Biochemist: Let's start with the two chains. The target is a DUF3343 domain-containing protein from Eubacteriales, and the binder is a nanobody, each numbered straight through from its first residue.
Target: MEYIITFESTSQAVQTERLLTDKGFKVRVMPLPSQINVGCGGCFRLEEQDLEGALRVLSDHQIGGIQVFQKTIVNKRTNYRLYPVNTQEEIEKDEE
Starting nanobody: EVQLVESGGGLVQAGGSLRLSCVASGITLEDSDLAWYRQPPGNERDWVATIGGDNTLYADSVKGRFTVSRDNAKNTLYLQMNSLEPEDTATYYCWDYDSDIWGQGTLVTVSS

In silico complex, binder last:
């Protein structure tokens, strides 16, 4: 299952690429798919097994303003579905 | 076997232009996501531009000066570099997303 992380700026995307690759993630700045019209036009593509770890690194370094999309195949068509990145918020919400 | 071979680098005066080539074998460039990176002397490899699907994305430092294109008939990716500055001095690498293969690089030196 593939995921897309979007950024507010290309500068943010480049800085985040360096950060994640320094931590051992295999990510590179890529153009957004045409179906996604948010952010700076740049993104990372990630496999499911890497998503949680990558998001944790972003959270630890206070990198905000991102969105995550899940790539899905429906009736042989590719769709991009907004993926909730509020797992930590849901945990915090439950604590409150 | 995927191979990427860069060429076209050399010495150029500031304000000049160069066109780099990346010839691919083992993949069809039309169907591939590809990028240019550069490594300045003594520094880490920096992202320059990516072409994927119908879209191209550029680093802010090169936007408006550099253009990525491909010639599907020749299975070749190009980087047209205009208005070159000494800070553009680097070894330029071609990279294929799916195979994670890098070319050997081609050196560009921009003199002031």
């Amino acid at each position: 299952m593939e995921y897309i992380i979007t950024f507010e700026s290309t500068s943010q995307a480049v800085q985040t690429e360096r950060l994640l690759t320094d931590k051992g993630f295999k990510v590179r700045v890529m153009p957004l798919p045409s179906q996604i019209n948010v952010g700076c036009g740049g993104c990372f593509r990630l496999e499911e097994q890497d998503l949680e770890g990558a998001l944790r690194v972003l959270s630890d370094h206070q990198i905000g303003g991102i969105q995550v999309f899940q790539k899905t195949i429906v009736n042989k068509r590719t769709n991009y579905r907004l993926y909730p990145v509020n797992t930590q918020e849901e945990i915090e919400k439950d604590e409150e | 076997e995927v191979q990427l071979v860069e060429s076209g680098g050399g010495l150029v005066q500031a304000g000049g232009s160069l066109r780099l080539s990346c010839v691919a074998s083992g993949i069809t460039l039309e169907d591939s996501d590809l990028a240019w990176y550069r490594q300045p002397p003594g520094n880490e490899r920096d992202w320059v531009a990516t072409i994927g699907g119908d879209n191209t994305l550029y680093a802010d430092s090169v936007k408006g000066r550099f253009t990525v294109s491909r010639d599907n008939a020749k299975n070749t990716l190009y980087l047209q570099m205009n208005s070159l500055e000494p800070e553009d001095t680097a070894t330029y690498y071609c990279w294929d997303y799916d195979s994670d293969i890098w070319g050997q690089g081609t050196l560009v030196t921009v003199s002031s």
How does the nanobody sit?

Structural biologist: Mostly over a target loop, R28 to S34, with neighbouring helix residues and R45 on a strand. In the binder's framework, E44 and D46 form salt bridges with target R18, Y37 hydrogen-bonds to E17, and W47 packs on T10, V14 and V29. In CDR1, D33 packs on M30 and pairs with R45. In CDR2, T50 and N55 hydrogen-bond to the backbone of V29 and L32, while L57 lies on G41. In CDR3, W95 covers R28, Y97 packs on M30 and R45, and D100 pairs with K26. These poses, and every binding effect we discuss, come from a structure prediction model that scores interfaces; nothing here was measured at the bench.

Biochemist: The first round is T50S + T56V, both in CDR2. What do those threonines do?

Structural biologist: T50's side chain hydrogen-bonds to the backbone of target V29 and packs on M30 and P31. T56 only grazes P31. The pair is computed to be favorable, so both swaps enter the working design. S50 keeps all of T50's contacts, and V56 still just grazes P31. Serine keeps the hydroxyl with less bulk, which may help, but the contacts don't explain the gain or say which swap earned it.

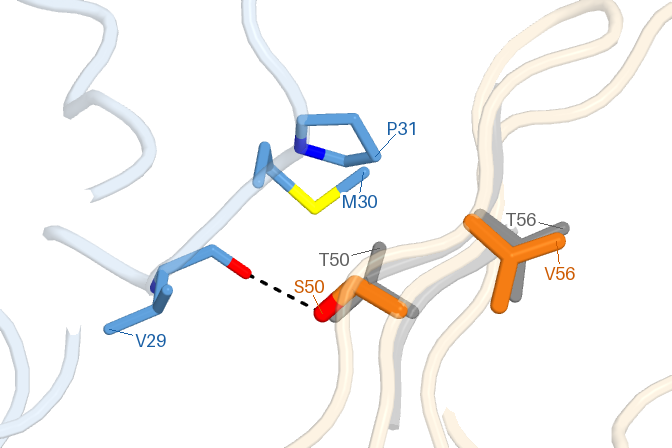
Close-up of T50S + T56V, with the old side chains in gray, the new ones in orange and target residues V29, M30 and P31 in blue. Here and below, any dashes link polar atoms that lie close in one sampled model; the description keeps to bonds found in a majority of the models.

Biochemist: Next, Y58W, also in CDR2. Does Y58 touch much?

Structural biologist: Very little, just the fringe of target T10. With tryptophan, the design is a poorer predicted binder, so Y58 stays. W58 reaches T10 no better than tyrosine did. The extra bulk may sit awkwardly at this edge, though the contacts don't show how.

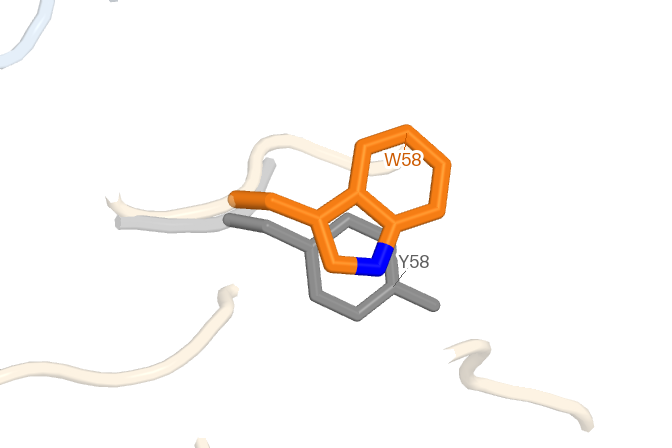
Close-up of Y58W, where no target residue is close enough to be drawn.

Biochemist: The third round is D33H + I51V. D33 has that salt bridge with R45, so what about I51?

Structural biologist: I51 makes only slight contact with target M30 and P31. The double swap is predicted to bind more weakly, and the working design is unchanged. H33 still packs on M30 and hydrogen-bonds to R45, V51 touches as little as before, and nearby L57 shifts from P31 to G41. Histidine is bulkier than aspartate and may fit less easily, but the two swaps can't be separated.

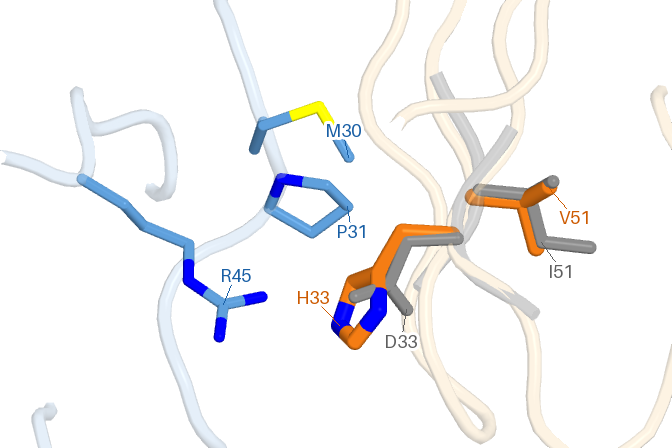
Close-up of D33H + I51V with target residues M30, P31 and R45.

Biochemist: Now L57V, on its own. What is L57 touching in the working design?

Structural biologist: Target T10 and P31. Predicted affinity is higher with valine, and V57 is carried forward. It packs on M30, P31 and G41, giving up T10. The likely reason is that a shorter greasy side chain settles better against this loop, and here the credit belongs to one swap.

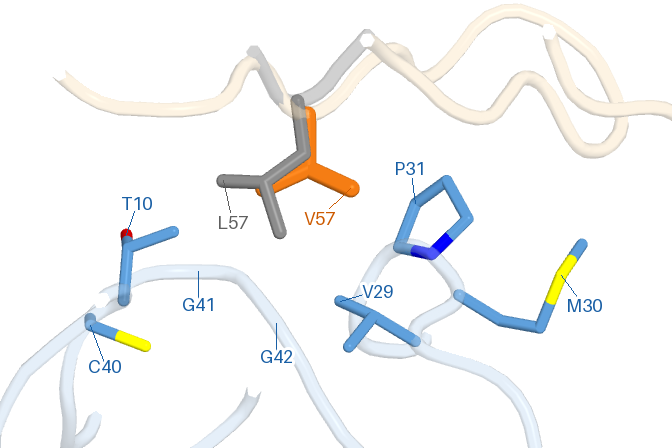
Close-up of L57V with target residues T10, V29, M30, P31, C40, G41 and G42.

Biochemist: Then Y58P + Y97P, two prolines replacing tyrosines.

Structural biologist: Y58 is the marginal one near T10, while Y97, in CDR3, packs on target M30 and R45. The pair is computed to be strongly unfavorable, and both tyrosines stay. The model can't place this variant reliably, so there are no new contacts to read. Proline lacks the aromatic ring and stiffens the backbone, so either position could be to blame, though Y97 has more to lose.

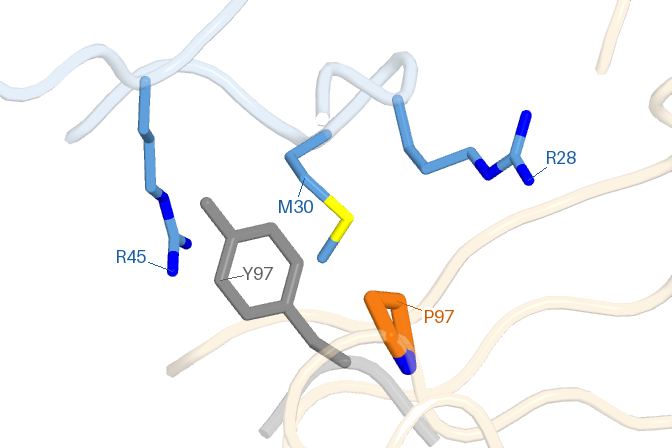
Close-up of Y97P, laid onto the earlier design's pose, with target residues R28, M30 and R45.

Biochemist: What about Y97F? That keeps the ring and removes only the hydroxyl.

Structural biologist: The ring is what packs on M30 and R45, yet the variant is a far poorer predicted binder. Y97 remains. Again no trustworthy pose emerges. As a lone swap, it suggests the hydroxyl matters, even though the listed contacts show only packing and don't say what that group does.

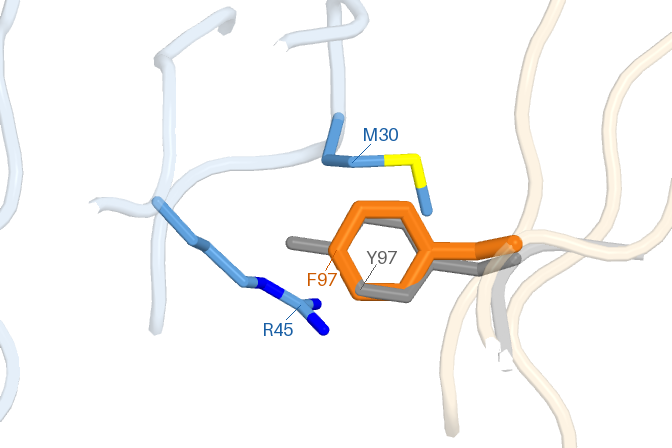
Close-up of Y97F, laid onto the earlier design's pose, with target residues M30 and R45.

Biochemist: The next round is D33E + S50T. One keeps the charge, and the other restores the original threonine.

Structural biologist: D33 packs on M30 and pairs with R45; S50 hydrogen-bonds to the backbone of V29 and packs on M30. Together the swaps are predicted to bind much more weakly, so D33 and S50 are retained. The predicted pose is too uncertain to interpret. Glutamate's extra length may be hard to fit beside M30 and R45, but threonine's share is unknown.

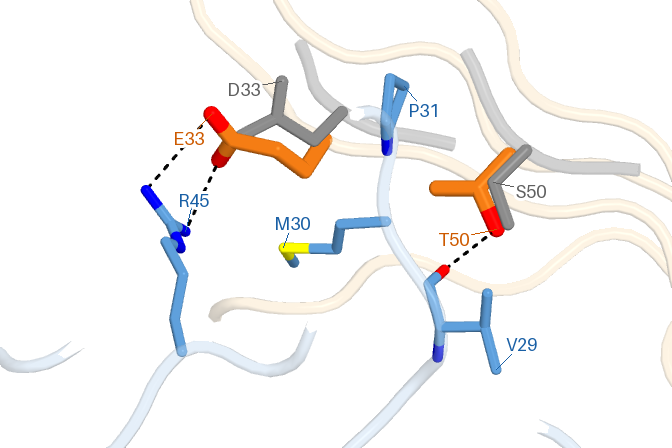
Close-up of D33E + S50T with target residues V29, M30, P31 and R45.

Biochemist: L34Y + I51W puts two large aromatics in place of aliphatics.

Structural biologist: Neither old residue does much: L34 brushes target M30, and I51 brushes M30 and P31. Predicted affinity is essentially level, and the working design stands. Y34 and W51 keep the same faint contacts. Larger rings seem to add no useful grip here, at least as a pair.

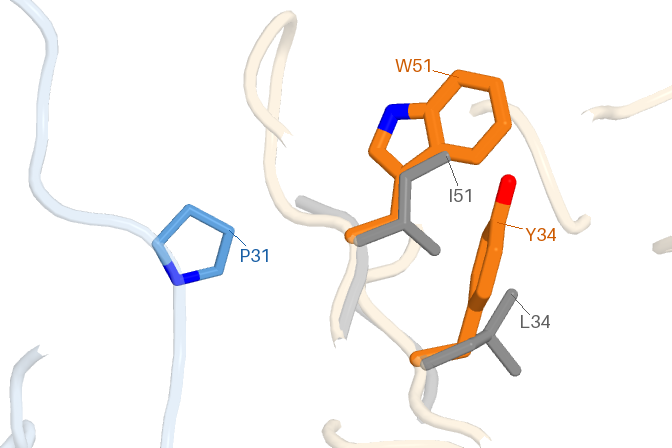
Close-up of L34Y + I51W with target residue P31.

Biochemist: Back to position 58, with Y58Q.

Structural biologist: Y58 is still only skimming T10. Glutamine is computed to be neutral, near enough, and isn't adopted. Q58 skims T10 in the same way. With so little contact, losing the ring probably costs little.

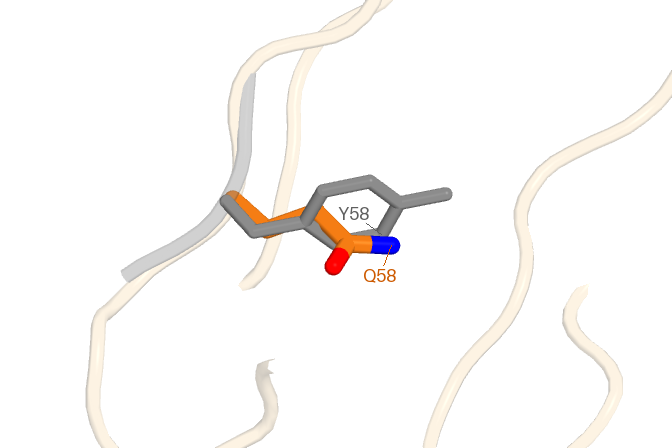
Close-up of Y58Q, where no target residue is close enough to be drawn.

Biochemist: D33E returns, this time as D33E + D100Y. Doesn't D100 pair with K26?

Structural biologist: It does in the starting design, but in the working design it hardly meets K26. D33 still holds M30 and R45. The double swap is computed to be highly unfavorable, and both aspartates stay. With no dependable pose, contacts can't settle the cause. Glutamate's length is again a candidate, and so is the loss of D100's negative charge near a lysine.

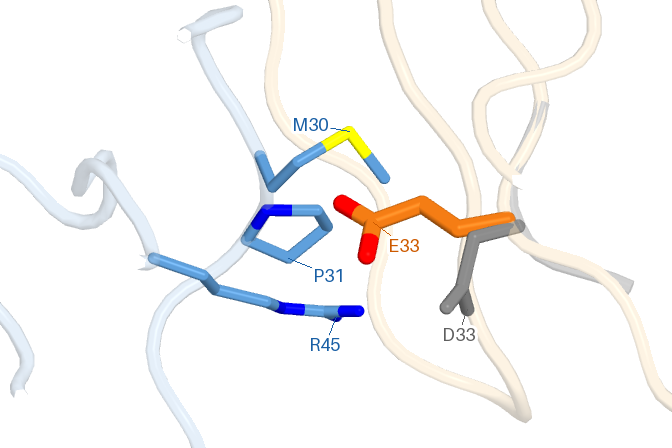
Close-up of D33E, laid onto the earlier design's pose, with target residues M30, P31 and R45.

Biochemist: And D33S + V56L? That removes the charge at 33 altogether.

Structural biologist: It removes D33's salt bridge with R45, while V56 merely grazes P31. Even so, the variant is predicted to bind about as tightly as the working design, which is kept. S33 hydrogen-bonds to R45 but no longer packs on M30; L56 still grazes P31. A small polar residue may be enough at 33, unless L56 is hiding a cost.

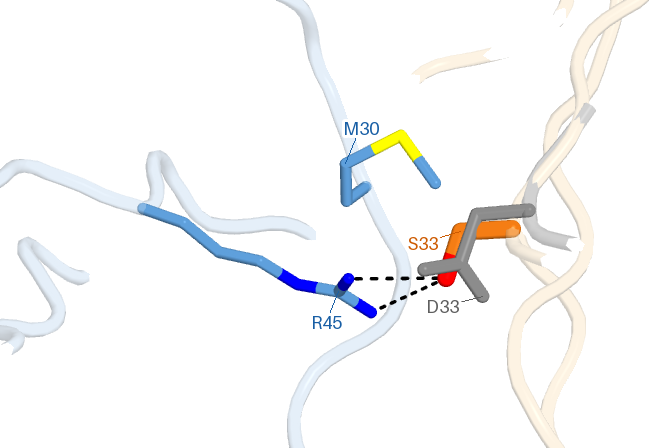
Close-up of D33S with target residues M30 and R45.

Biochemist: Now the bulky version, D33Y + S50T.

Structural biologist: The old pair is the same as before: D33 on M30 and R45, S50 on V29's backbone and M30. This variant is a poorer predicted binder, and neither swap is taken up. That comes despite more packing: Y33 covers M30, P31 and R45, T50 keeps the V29 hydrogen bond and also packs on P31, and V57 gains G42. However, binder Y37 loses its hydrogen bond to E17. Tyrosine's bulk may disturb the fit, though T50 could contribute.

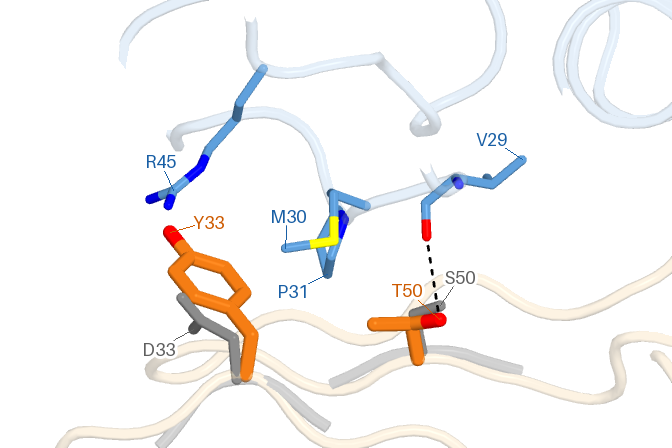
Close-up of D33Y + S50T with target residues V29, M30, P31 and R45.

Biochemist: S50E + I51Y brings a negative charge into the middle of CDR2.

Structural biologist: It replaces S50, with its hydrogen bond to V29's backbone and its packing on M30, and I51, which lightly touches M30 and P31. Predicted affinity is far lower, so S50 and I51 stay. The pose can't be trusted. A longer, charged side chain probably suits the spot against M30 poorly, but Y51 isn't cleared.

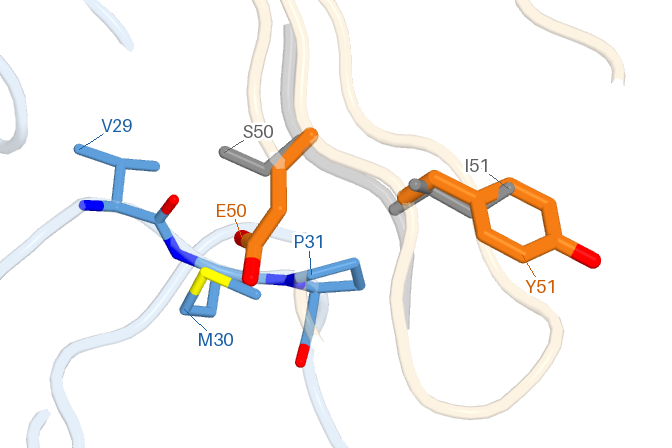
Close-up of S50E + I51Y, laid onto the earlier design's pose, with target residues V29, M30 and P31.

Biochemist: Next is G52S + V56T, which puts the original threonine back at 56.

Structural biologist: G52 and V56 both make only glancing contact with target P31. The pair is predicted to bind more tightly, and both swaps join the working design. S52 now packs on P31 and hydrogen-bonds to R45, while T56 grazes P31 much as valine did. The new contacts point to S52, a small polar group beside an arginine, but the swaps weren't separated.

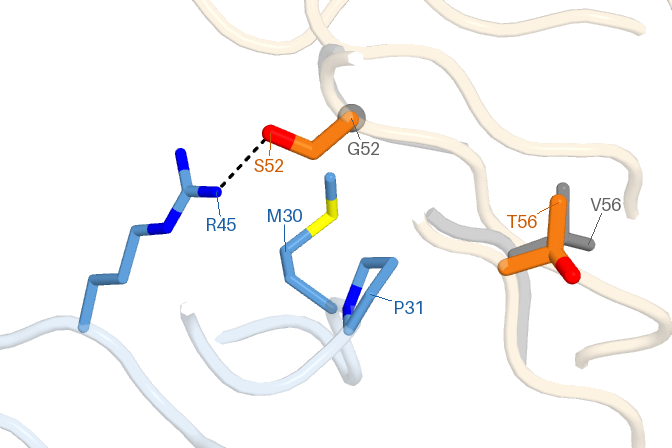
Close-up of G52S + V56T with target residues M30, P31 and R45.

Biochemist: D33E + I51F next. Does glutamate fare differently with this partner?

Structural biologist: D33 is still packing on M30 and pairing with R45, and I51 is still peripheral to M30 and P31. The variant is computed to be markedly unfavorable, and the working design holds. This time the contacts are readable: E33 keeps the salt bridge but loses the packing on M30, and F51 stays peripheral. So keeping the charge isn't enough; the longer side chain may not fit as well, with F51 a possible accomplice.

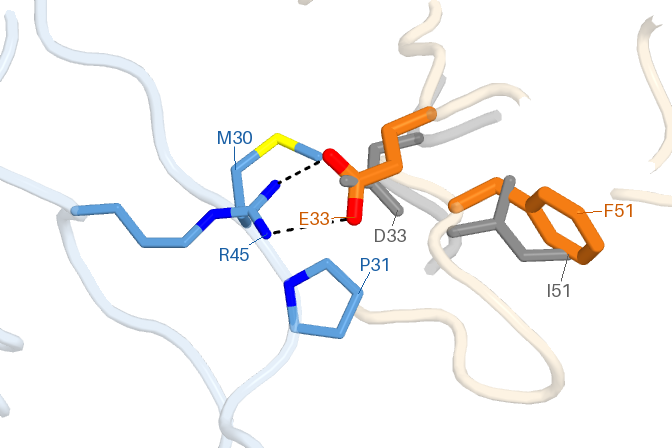
Close-up of D33E + I51F with target residues M30, P31 and R45.

Biochemist: And S52L + N55Q?

Structural biologist: S52 packs on P31 and hydrogen-bonds to R45. N55 packs on P31 and hydrogen-bonds to S34 and to the backbone of L32. Changing both gives a much poorer predicted binder, and S52 and N55 stay. No reliable pose is available. Leucine can't hydrogen-bond through its side chain, and glutamine is longer than asparagine, so either could cost contacts.

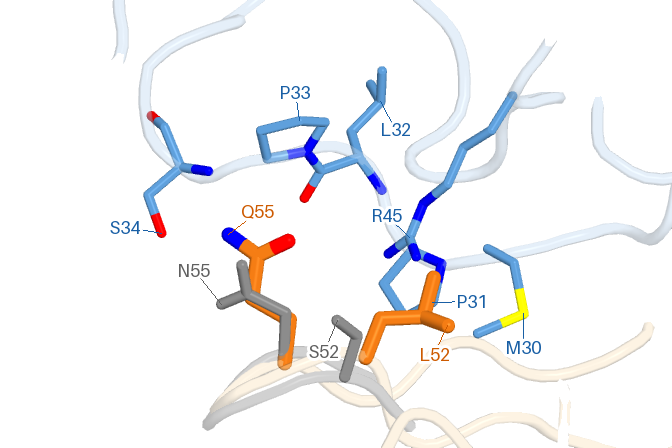
Close-up of S52L + N55Q, laid onto the earlier design's pose, with target residues M30, P31, L32, P33, S34 and R45.

Biochemist: So where does the working design end up?

Structural biologist: With T50S, G52S and L57V relative to the start, and T56 back as it began. Its predicted affinity is far higher than the starting design's, and its modelled interface is confident.
Final nanobody: EVQLVESGGGLVQAGGSLRLSCVASGITLEDSDLAWYRQPPGNERDWVASISGDNTVYADSVKGRFTVSRDNAKNTLYLQMNSLEPEDTATYYCWDYDSDIWGQGTLVTVSS

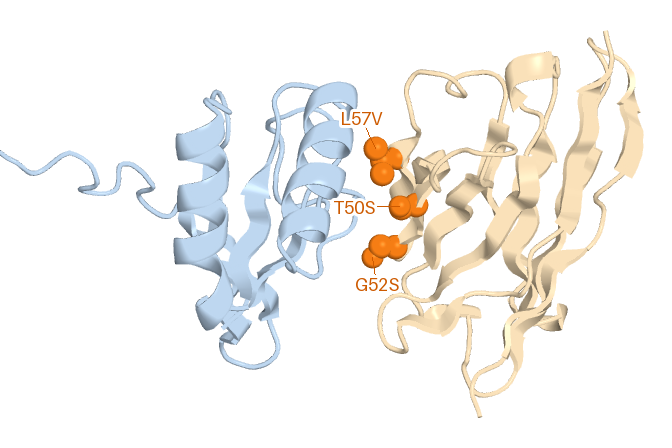
The whole final complex, with the target in pale blue, the binder in pale orange and the side chains that differ from the start as orange spheres.

Biochemist: What does this target want from a binder, then?

Structural biologist: The predictions favor a close, mostly polar CDR2 against the 29–34 loop: a small hydroxyl residue at 50 for V29's backbone, serine at 52 for P31 and R45, asparagine at 55 for L32 and S34, and compact, greasy valine at 57. Only the valine is supported by a swap made alone.

At 33, they favor something short and polar facing R45. Aspartate serves, and serine looks comparable; glutamate fares badly with all three partners, and histidine and tyrosine also lose ground, always alongside another swap. At 97, keep tyrosine, since even phenylalanine is costly.

The framework acids E44 and D46 facing R18, along with Y37, W47 and W95, carry contacts too, but no swap tests them. Positions 51, 56 and 58 offer little grip, though tryptophan at 58 still hurts. What to avoid is extra length at 33, proline or a lost hydroxyl at 97, and, more tentatively, a charged residue at 50 or a greasy one at 52.